# Reading a minibinder against L-rhamnose mutarotase, mutation by mutation

The target was a bacterial L-rhamnose mutarotase.

Target sequence: MQRFMLMLDLKNESKLIQTYENYHQNIPAEIAESIRASGIESMEIYRFENRLVMEIVAHDHFDFEEKSKLDASNEKVQAWEQLMSQFQQVIPGTPEGVKWVLTKQIFKL

Starting minibinder: QTLKELIGELKGVADSFAEKPKVKNLSIVIEWVREFVEEDDPEVNIDIMLNFIEEMMKEADGKHKKKLEKVKKKFEKMKKEVEAAASASQ

Predicted starting complex, target first:
């Protein structure tokens, strides 16, 4: 199993943040199916203020570039990303073309 | 007219020229919003629909632009009514 921690911001408006959370109470089945089909076993999203942290646990063969290719050819995923973009804001310093920035583990007890 | 019904009207306009890839993608999103929208706090979803209308305007010819403008005006009217109701209840 591989474990990843990623970050993204929301636009810092309370109604947008609440609506973003409401959309995640029941995500479209096609989106959940796409995530599982890419080799992700679990995905959890946490929020503090307007900052999100996402934990992904994935199979050993999971690859972010392969997921990106699958997503690009999936109309439902592209539509979901279009909806999510109404709420999301990129963290300063995020590479071009990236939303969810991968974090670096600096310590493990 | 409920927000759900008005979003359905916008979906119909989007479907009328969904051969354009951007419009096809927006039609999918519009249907998801229509399915999940709750009428008790409509303002964010009204703004989202207005943003999608502007994106579709960039793709539309004169005929479809006119249909989009008609629906846009309905969303703008609904937004004003929601804002007025919120002020009156304070």
């Amino acid at each position: 199993m591989q474990r990843f921690m990623l970050m993204l911001d929301l636009k810092n408006e309370s109604k947008l943040i609440q609506t973003y959370e409401n959309y995640h109470q029941n995500i479209p089945a096609e989106i959940a199916e796409s995530i599982r089909a890419s080799g992700i076993e679990s995905m959890e999203i946490y929020r503090f203020e307007n900052r999100l942290v996402m934990e992904i646990v994935a199979h050993d063969h999971f690859d972010f570039e392969e997921k990106s290719k699958l997503d690009a050819s999936n109309e439902k995923v592209q539509a979901w990303e279009q909806l999510m973009s109404q709420f999301q804001q990129v963290i300063p310093g995020t590479p071009e073309g990236v939303k969810w920035v991968l974090t670096k583990q600096i310590f493990k007890l | 007219q409920t927000l759900k019904e008005l979003i359905g009207e916008l979906k119909g306009v989007a479907d009328s020229f969904a051969e354009k890839p951007k419009v096809k993608n927006l039609s999918i999103v519009i249907e998801w919003v229509r399915e999940f929208v709750e009428e008790d706090d409509p303002e964010v979803n009204i703004d989202i629909m207005l943003n999608f209308i502007e994106e579709m305007m960039k793709e539309a010819d004169g005929k479809h632009k006119k249909k989009l403008e008609k629906v846009k005006k309905k969303f703008e009217k609904m937004k004003k009514e929601v804002e007025a109701a919120a002020s009156a209840s304070q």

Every structure and binding outcome here was predicted by a computer model, and none was measured.

## 1. N51H

We begin with N51H, in the binder's third helix, which left the modelled interaction about as strong as before. N51 had made a hydrogen bond to the target's Q86, and the histidine only grazed that residue. Apparently the interface could spare that bond. The starting design remained the incumbent, our name for the best design so far.

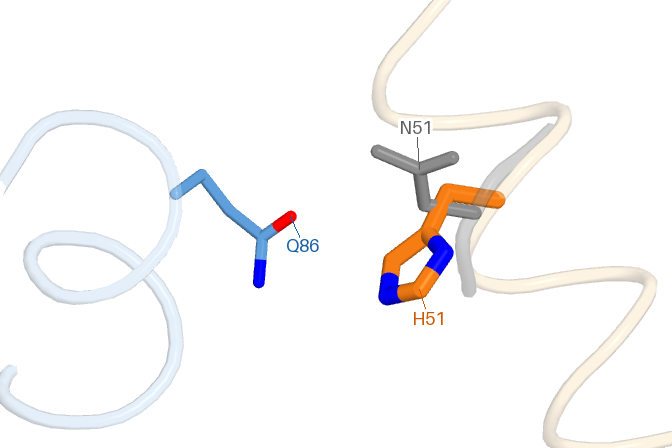
N51H beside target Q86, with the old side chain in gray, the new one in orange and the target in blue. In every panel, a dashed line is a polar contact in that particular model; the description keeps to bonds found in a majority of the models.

## 2. D40N

With D40N, in the loop between the binder's second and third helices, the modelled interaction became far stronger. The aspartate had found no lasting partner, whereas the asparagine rested against target T19 and hydrogen-bonded to target N22. Its neighbors joined in: the backbone of binder E39 bonded to N22, and binder D41 settled against target K15. Meanwhile, binder W32 lost touch with target I31, and binder N45 gave up its hydrogen bond to target Y23.

Notice how small the chemical change was. Asparagine kept the aspartate's shape, removed its charge and added a hydrogen-bond donor, which probably suited this polar, uncharged patch. This design became the incumbent, carrying D40N forward.

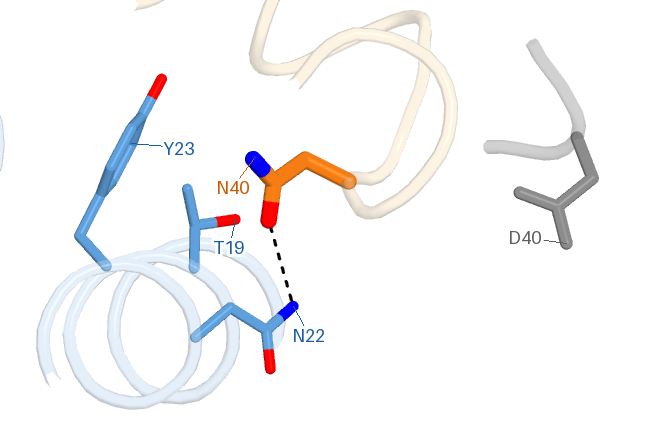
D40N near target T19, N22 and Y23, with the old binder laid onto the new pose.

## 3. F36L

F36L, in the second helix, made no real difference to the modelled interaction. The phenylalanine had leaned on the target's Y23, and the leucine did the same. So a hydrophobic side chain seemed able to serve here without an aromatic ring. The incumbent kept F36.

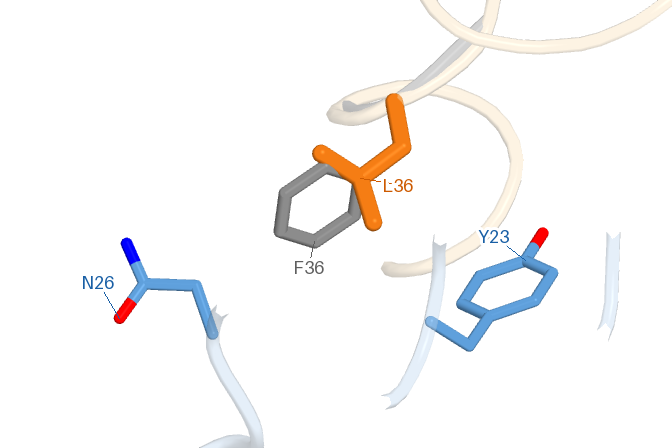
F36L alongside target Y23 and N26.

## 4. N40S

Back in the loop, N40S weakened the modelled interaction. Where the asparagine had lain against target T19 and hydrogen-bonded to target N22, the serine merely brushed both. Serine can form hydrogen bonds too, but it was probably too short to make this one, so polarity alone seemed insufficient. N40 stayed.

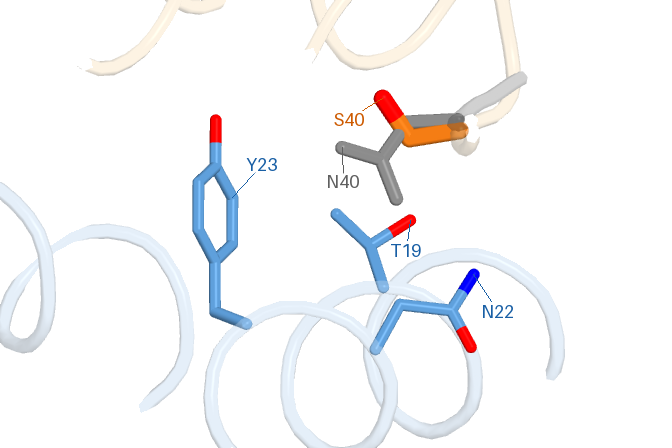
N40S with target T19, N22 and Y23.

## 5. V44A

The mutation V44A, early in the third helix, made the modelled interaction weaker. The valine had nestled among target K15, L16 and T19, and the alanine retained only faint contact with L16 and T19. Trimming away the valine's branches likely left that nonpolar surface poorly covered. The incumbent held on to V44.

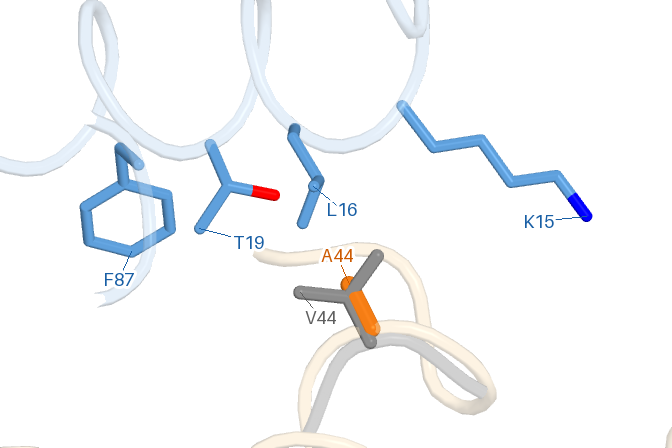
V44A among target K15, L16, T19 and F87.

## 6. V29K and D41E

This design combined V29K in the second helix with D41E in the loop, and the modelled interaction weakened. The lysine preserved the valine's contacts with target A79 and L83 and added a hydrogen bond to target Q82. The glutamate still touched target K15, but without the aspartate's salt bridge.

Elsewhere there were trades, including a new hydrogen bond from binder N25 to target Q82 and a lost one from binder N51 to target Q86. The missing salt bridge might have been the cost, or perhaps it was a charge placed beside nonpolar residues. We cannot separate the two, and neither mutation was kept.

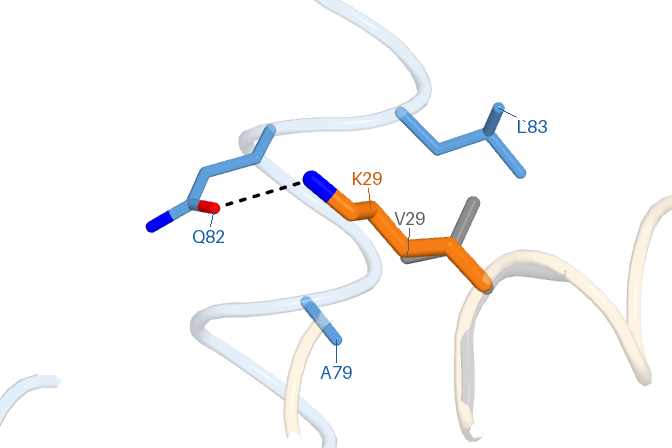
V29K facing target A79, Q82 and L83.

## 7. F36V

After F36V, the strength of the modelled interaction was essentially unchanged. Valine, although much smaller than phenylalanine, still reached the target's Y23. Together with the leucine result, this suggested that binder position 36 accepted a range of hydrophobic sizes. The incumbent stood.

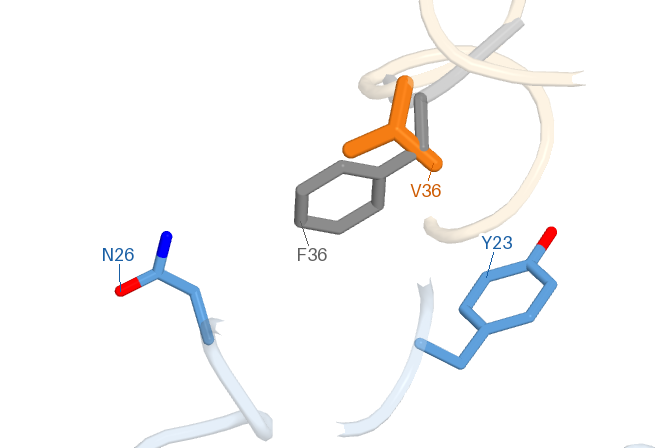
F36V next to target Y23 and N26.

## 8. F36Y and N40L

Pairing F36Y with N40L made the modelled interaction far weaker. The tyrosine stayed on target Y23 and added a hydrogen bond to the backbone of target N26. The leucine lay against target N22 and Y23, but it lacked the asparagine's contact with T19 and its hydrogen bond to N22. The backbone bond from binder E39 to N22 disappeared too, as did the close fit of binder D41 against target K15.

Leucine is roughly asparagine's size, so losing the amide was a plausible cause, although the tyrosine was never tested alone. Both mutations were dropped.

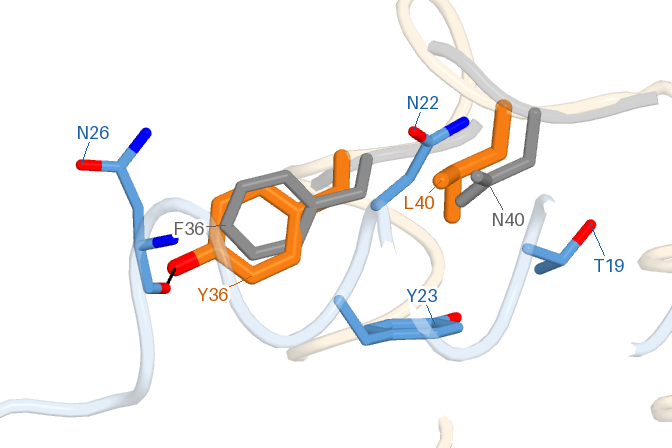
N40L and F36Y with target T19, N22, Y23 and N26.

## 9. N40S and D41E

Two adjacent loop mutations, N40S and D41E, gave a much weaker modelled interaction. The serine kept none of the asparagine's hold on target T19 and N22. The glutamate lost the salt bridge to target K15 and only skimmed K15 and Q18. Binder W32 and N45 recovered their starting contacts with target I31 and Y23, evidently without making up the difference.

Remember that N40S alone had cost less. That comparison suggested that D41E did harm of its own, perhaps because the longer side chain misplaced the same negative charge. The incumbent's loop was retained.

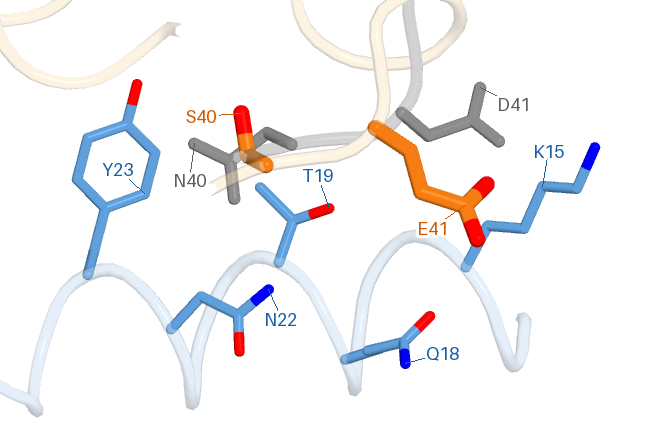
N40S and D41E opposite target K15, Q18, T19, N22 and Y23.

## 10. N25A and W32F

When N25A and W32F went into the second helix together, the modelled interaction got weaker. Binder position 25 was only lightly engaged, with target E75, Q78 and A79 before and with A79 and Q82 afterward. W32 had spread across target P28, K76, A79 and W80, and the smaller phenylalanine let go of K76, while binder V33 gained contact with target L83.

The broad tryptophan ring looked like the more important loss, though the pairing left that unproven. Neither mutation went forward.

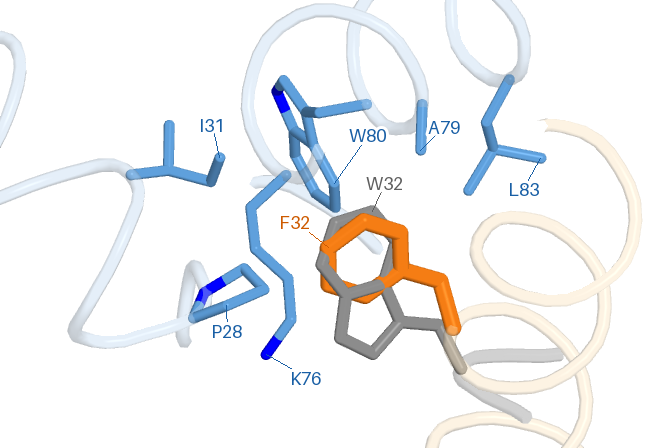
W32F amid target P28, I31, K76, A79, W80 and L83.

## 11. V33L and N40P

V33L came with N40P, and the modelled interaction weakened sharply. In the second helix, the leucine turned the valine's glancing contacts with target Y23 and L83 into firm ones. In the loop, the proline lost the asparagine's contacts with target T19 and N22, and binder E39 no longer bonded to N22 through its backbone.

Proline cannot donate a hydrogen bond and restricts the backbone, so it may have disturbed the loop and masked any benefit from the leucine. The incumbent was unchanged.

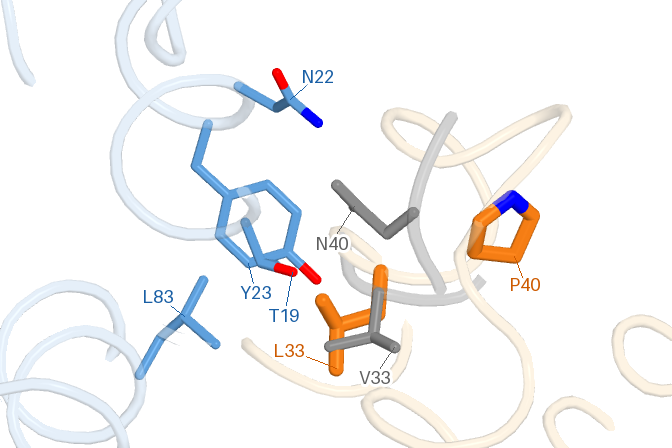
V33L and N40P near target T19, N22, Y23 and L83.

## 12. K22E and E39N

With K22E and E39N, at opposite ends of the second helix, the modelled interaction held about level. Binder K22 had only grazed target Q82, and the glutamate formed a hydrogen bond to it, with no evident payoff. Binder position 39 kept its bond to target N22, which made sense because that bond came from the backbone. Neither change was adopted.

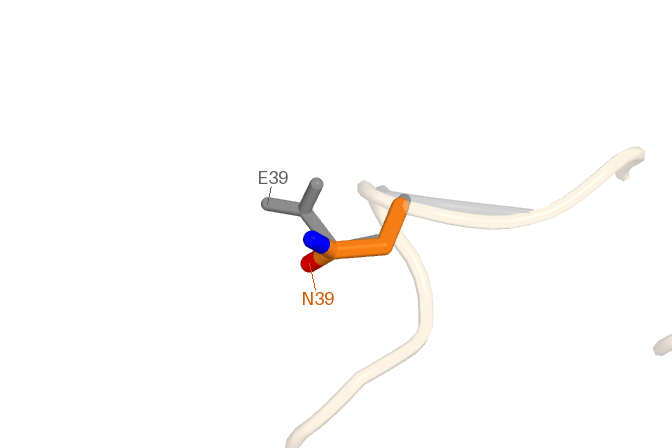
E39N, with no target residue near enough to be drawn.

## 13. F36V and N40V

The design carrying F36V and N40V had a far weaker modelled interaction. Binder position 36 still met target Y23. V40 touched target T19 but offered no side-chain hydrogen bond to N22, and next door, binder D41 lost both its close contact and its salt bridge with target K15.

Here we had a useful control, since F36V alone had been neutral. That pointed to N40V, whose branched, nonpolar side chain may have unsettled the loop as well as removing the amide. The incumbent stayed in place.

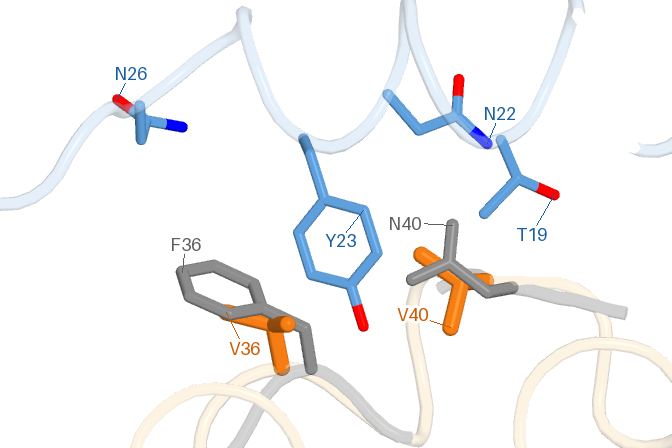
N40V and F36V beside target T19, N22, Y23 and N26.

## 14. V29A and F36M

Combining V29A and F36M in the second helix made the modelled interaction stronger. The alanine kept the valine's contact with target A79 but no longer reached L83. The methionine maintained the contact with target Y23 and extended to N22. Around them, binder W32, V33 and I48 all closed in on target L83.

One reading is that a smaller residue at 29 and a flexible one at 36 let the helices settle more snugly. Neither was tested alone, so the credit belonged to the pair. Both joined D40N in the new incumbent.

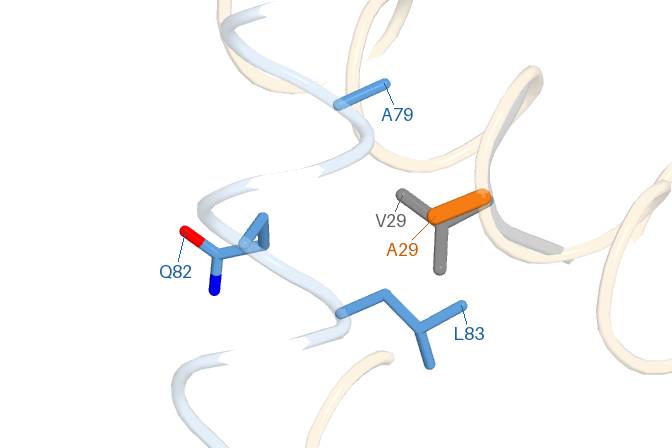
V29A facing target A79, Q82 and L83.

## 15. A29I and D41H

A29I together with D41H left the modelled interaction much weaker. The isoleucine reached beyond target A79 to Q82 and L83. The histidine lay against target K15 and Q18 and hydrogen-bonded to Q18, but the salt bridge to K15 was gone. Although other contacts appeared, such as binder M36 with target W80, binder K24, N25 and L26 lost their close fit against target E75, A79 and Q82, respectively.

Bulk at 29 might have nudged that end of the helix away, the lost charge at 41 might have mattered, or both. The incumbent kept A29 and D41.

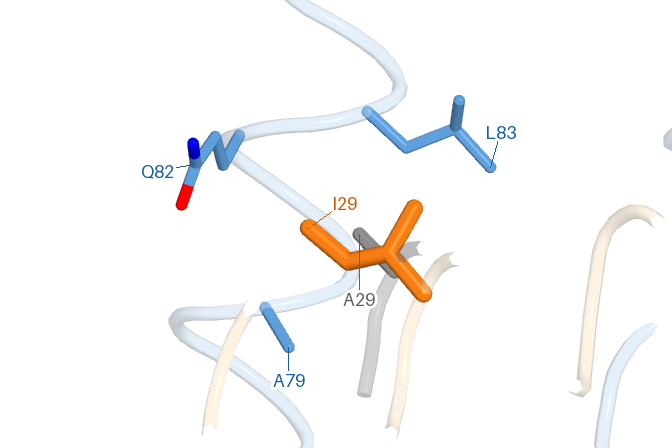
A29I with target A79, Q82 and L83.

## 16. N25H

N25H, in the second helix, neither strengthened nor weakened the modelled interaction appreciably. In the incumbent, the asparagine rested on target A79, and the larger histidine also covered E75 and Q78. The contacts did not explain why that wider reach brought no gain. N25 remained.

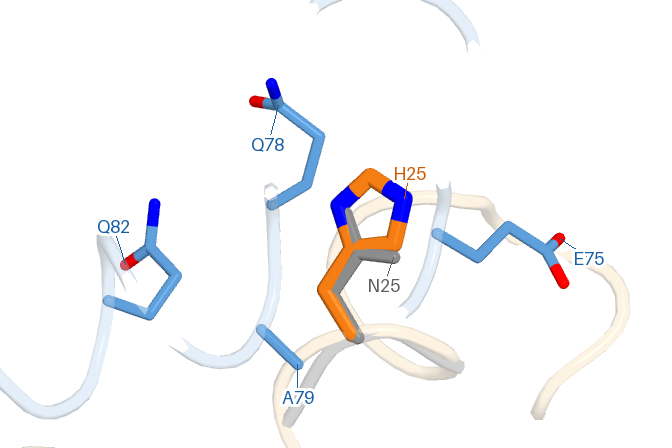
N25H near target E75, Q78, A79 and Q82.

## 17. N25I

At the same position, N25I gave a modelled interaction of much the same strength. The isoleucine kept the contact with target A79 and added Q78. An amide, a ring and a branched hydrocarbon had now fared alike, suggesting a permissive position. The incumbent was not replaced.

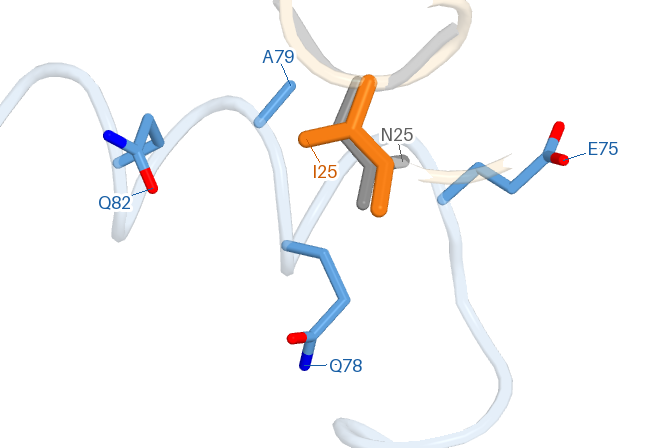
N25I alongside target E75, Q78, A79 and Q82.

## 18. L26S

One residue along, L26S left the modelled interaction roughly where it was. The leucine had pressed against target Q82, and the serine hydrogen-bonded to it instead. Binder N51 gained close contact with target Q86 as binder F52 lost it, and binder W32 slipped off target L83. These exchanges may simply have balanced out, and L26 was retained.

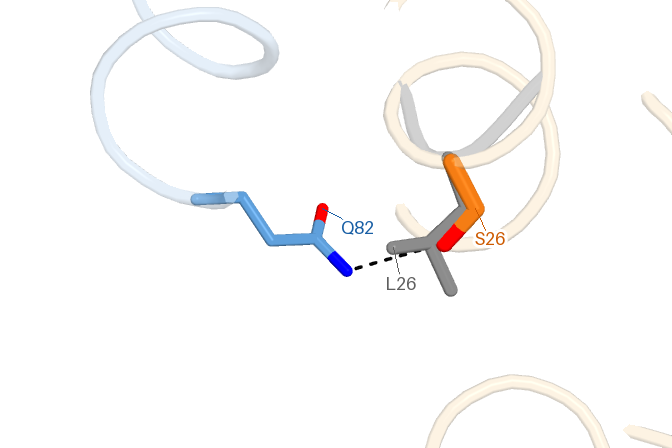
L26S next to target Q82.

## 19. M56L and M57L

With M56L and M57L in the third helix, the modelled interaction showed no clear change. Neither position engaged the target consistently, as methionine or as leucine, although binder V33 lost its contact with target L83. Conservative hydrophobic swaps outside the contact surface appeared to matter little, and they were not taken up.

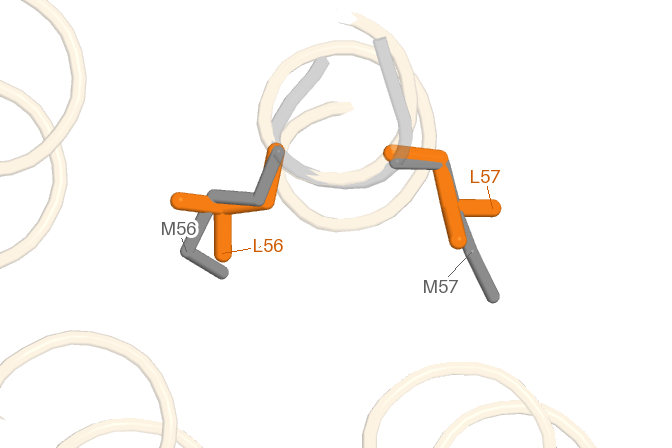
M56L and M57L, with no target residue close enough to be shown.

## The design that ranked highest

The best of the series was design 14, which differed from the start by V29A, F36M and D40N. Its modelled interaction was far stronger than that of the starting design, and its interface was predicted with confidence.

Final sequence: QTLKELIGELKGVADSFAEKPKVKNLSIAIEWVREMVEENDPEVNIDIMLNFIEEMMKEADGKHKKKLEKVKKKFEKMKKEVEAAASASQ

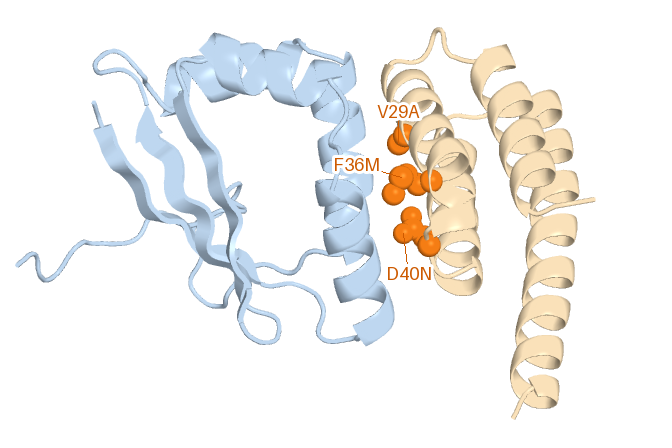
The whole final complex, with the target in pale blue, the binder in pale orange and the side chains changed by V29A, F36M and D40N as orange spheres.

## What this target wanted from a binder

So what should you take away? The predictions most clearly favored asparagine at binder position 40, a neutral amide able to lie against target T19 and hydrogen-bond to N22. Beside it, they favored aspartate at 41 for the salt bridge to target K15, although that position never changed alone. At 44, they preferred valine to alanine for covering target K15, L16 and T19.

Along the second helix, the favored arrangement had a broad tryptophan at 32, spanning the target surface around P28, A79 and W80, with a small alanine at 29 and a flexible methionine at 36 as a pair. Binder I48 and F52 supplied hydrophobic contact around target L83 and Q86, and binder K24 formed a salt bridge to target E75, but none of these was varied. Binder positions 22, 25, 26, 39, 51, 56 and 57 tolerated the substitutions tried.

The predictions argued against aspartate or serine at binder position 40, and every design with a nonpolar residue there fared badly. More tentatively, they discouraged replacing D41, shrinking W32 or enlarging position 29. Added contacts often brought no predicted gain in binding, and the favored designs all kept the loop's polar partnerships with target N22 and K15 intact.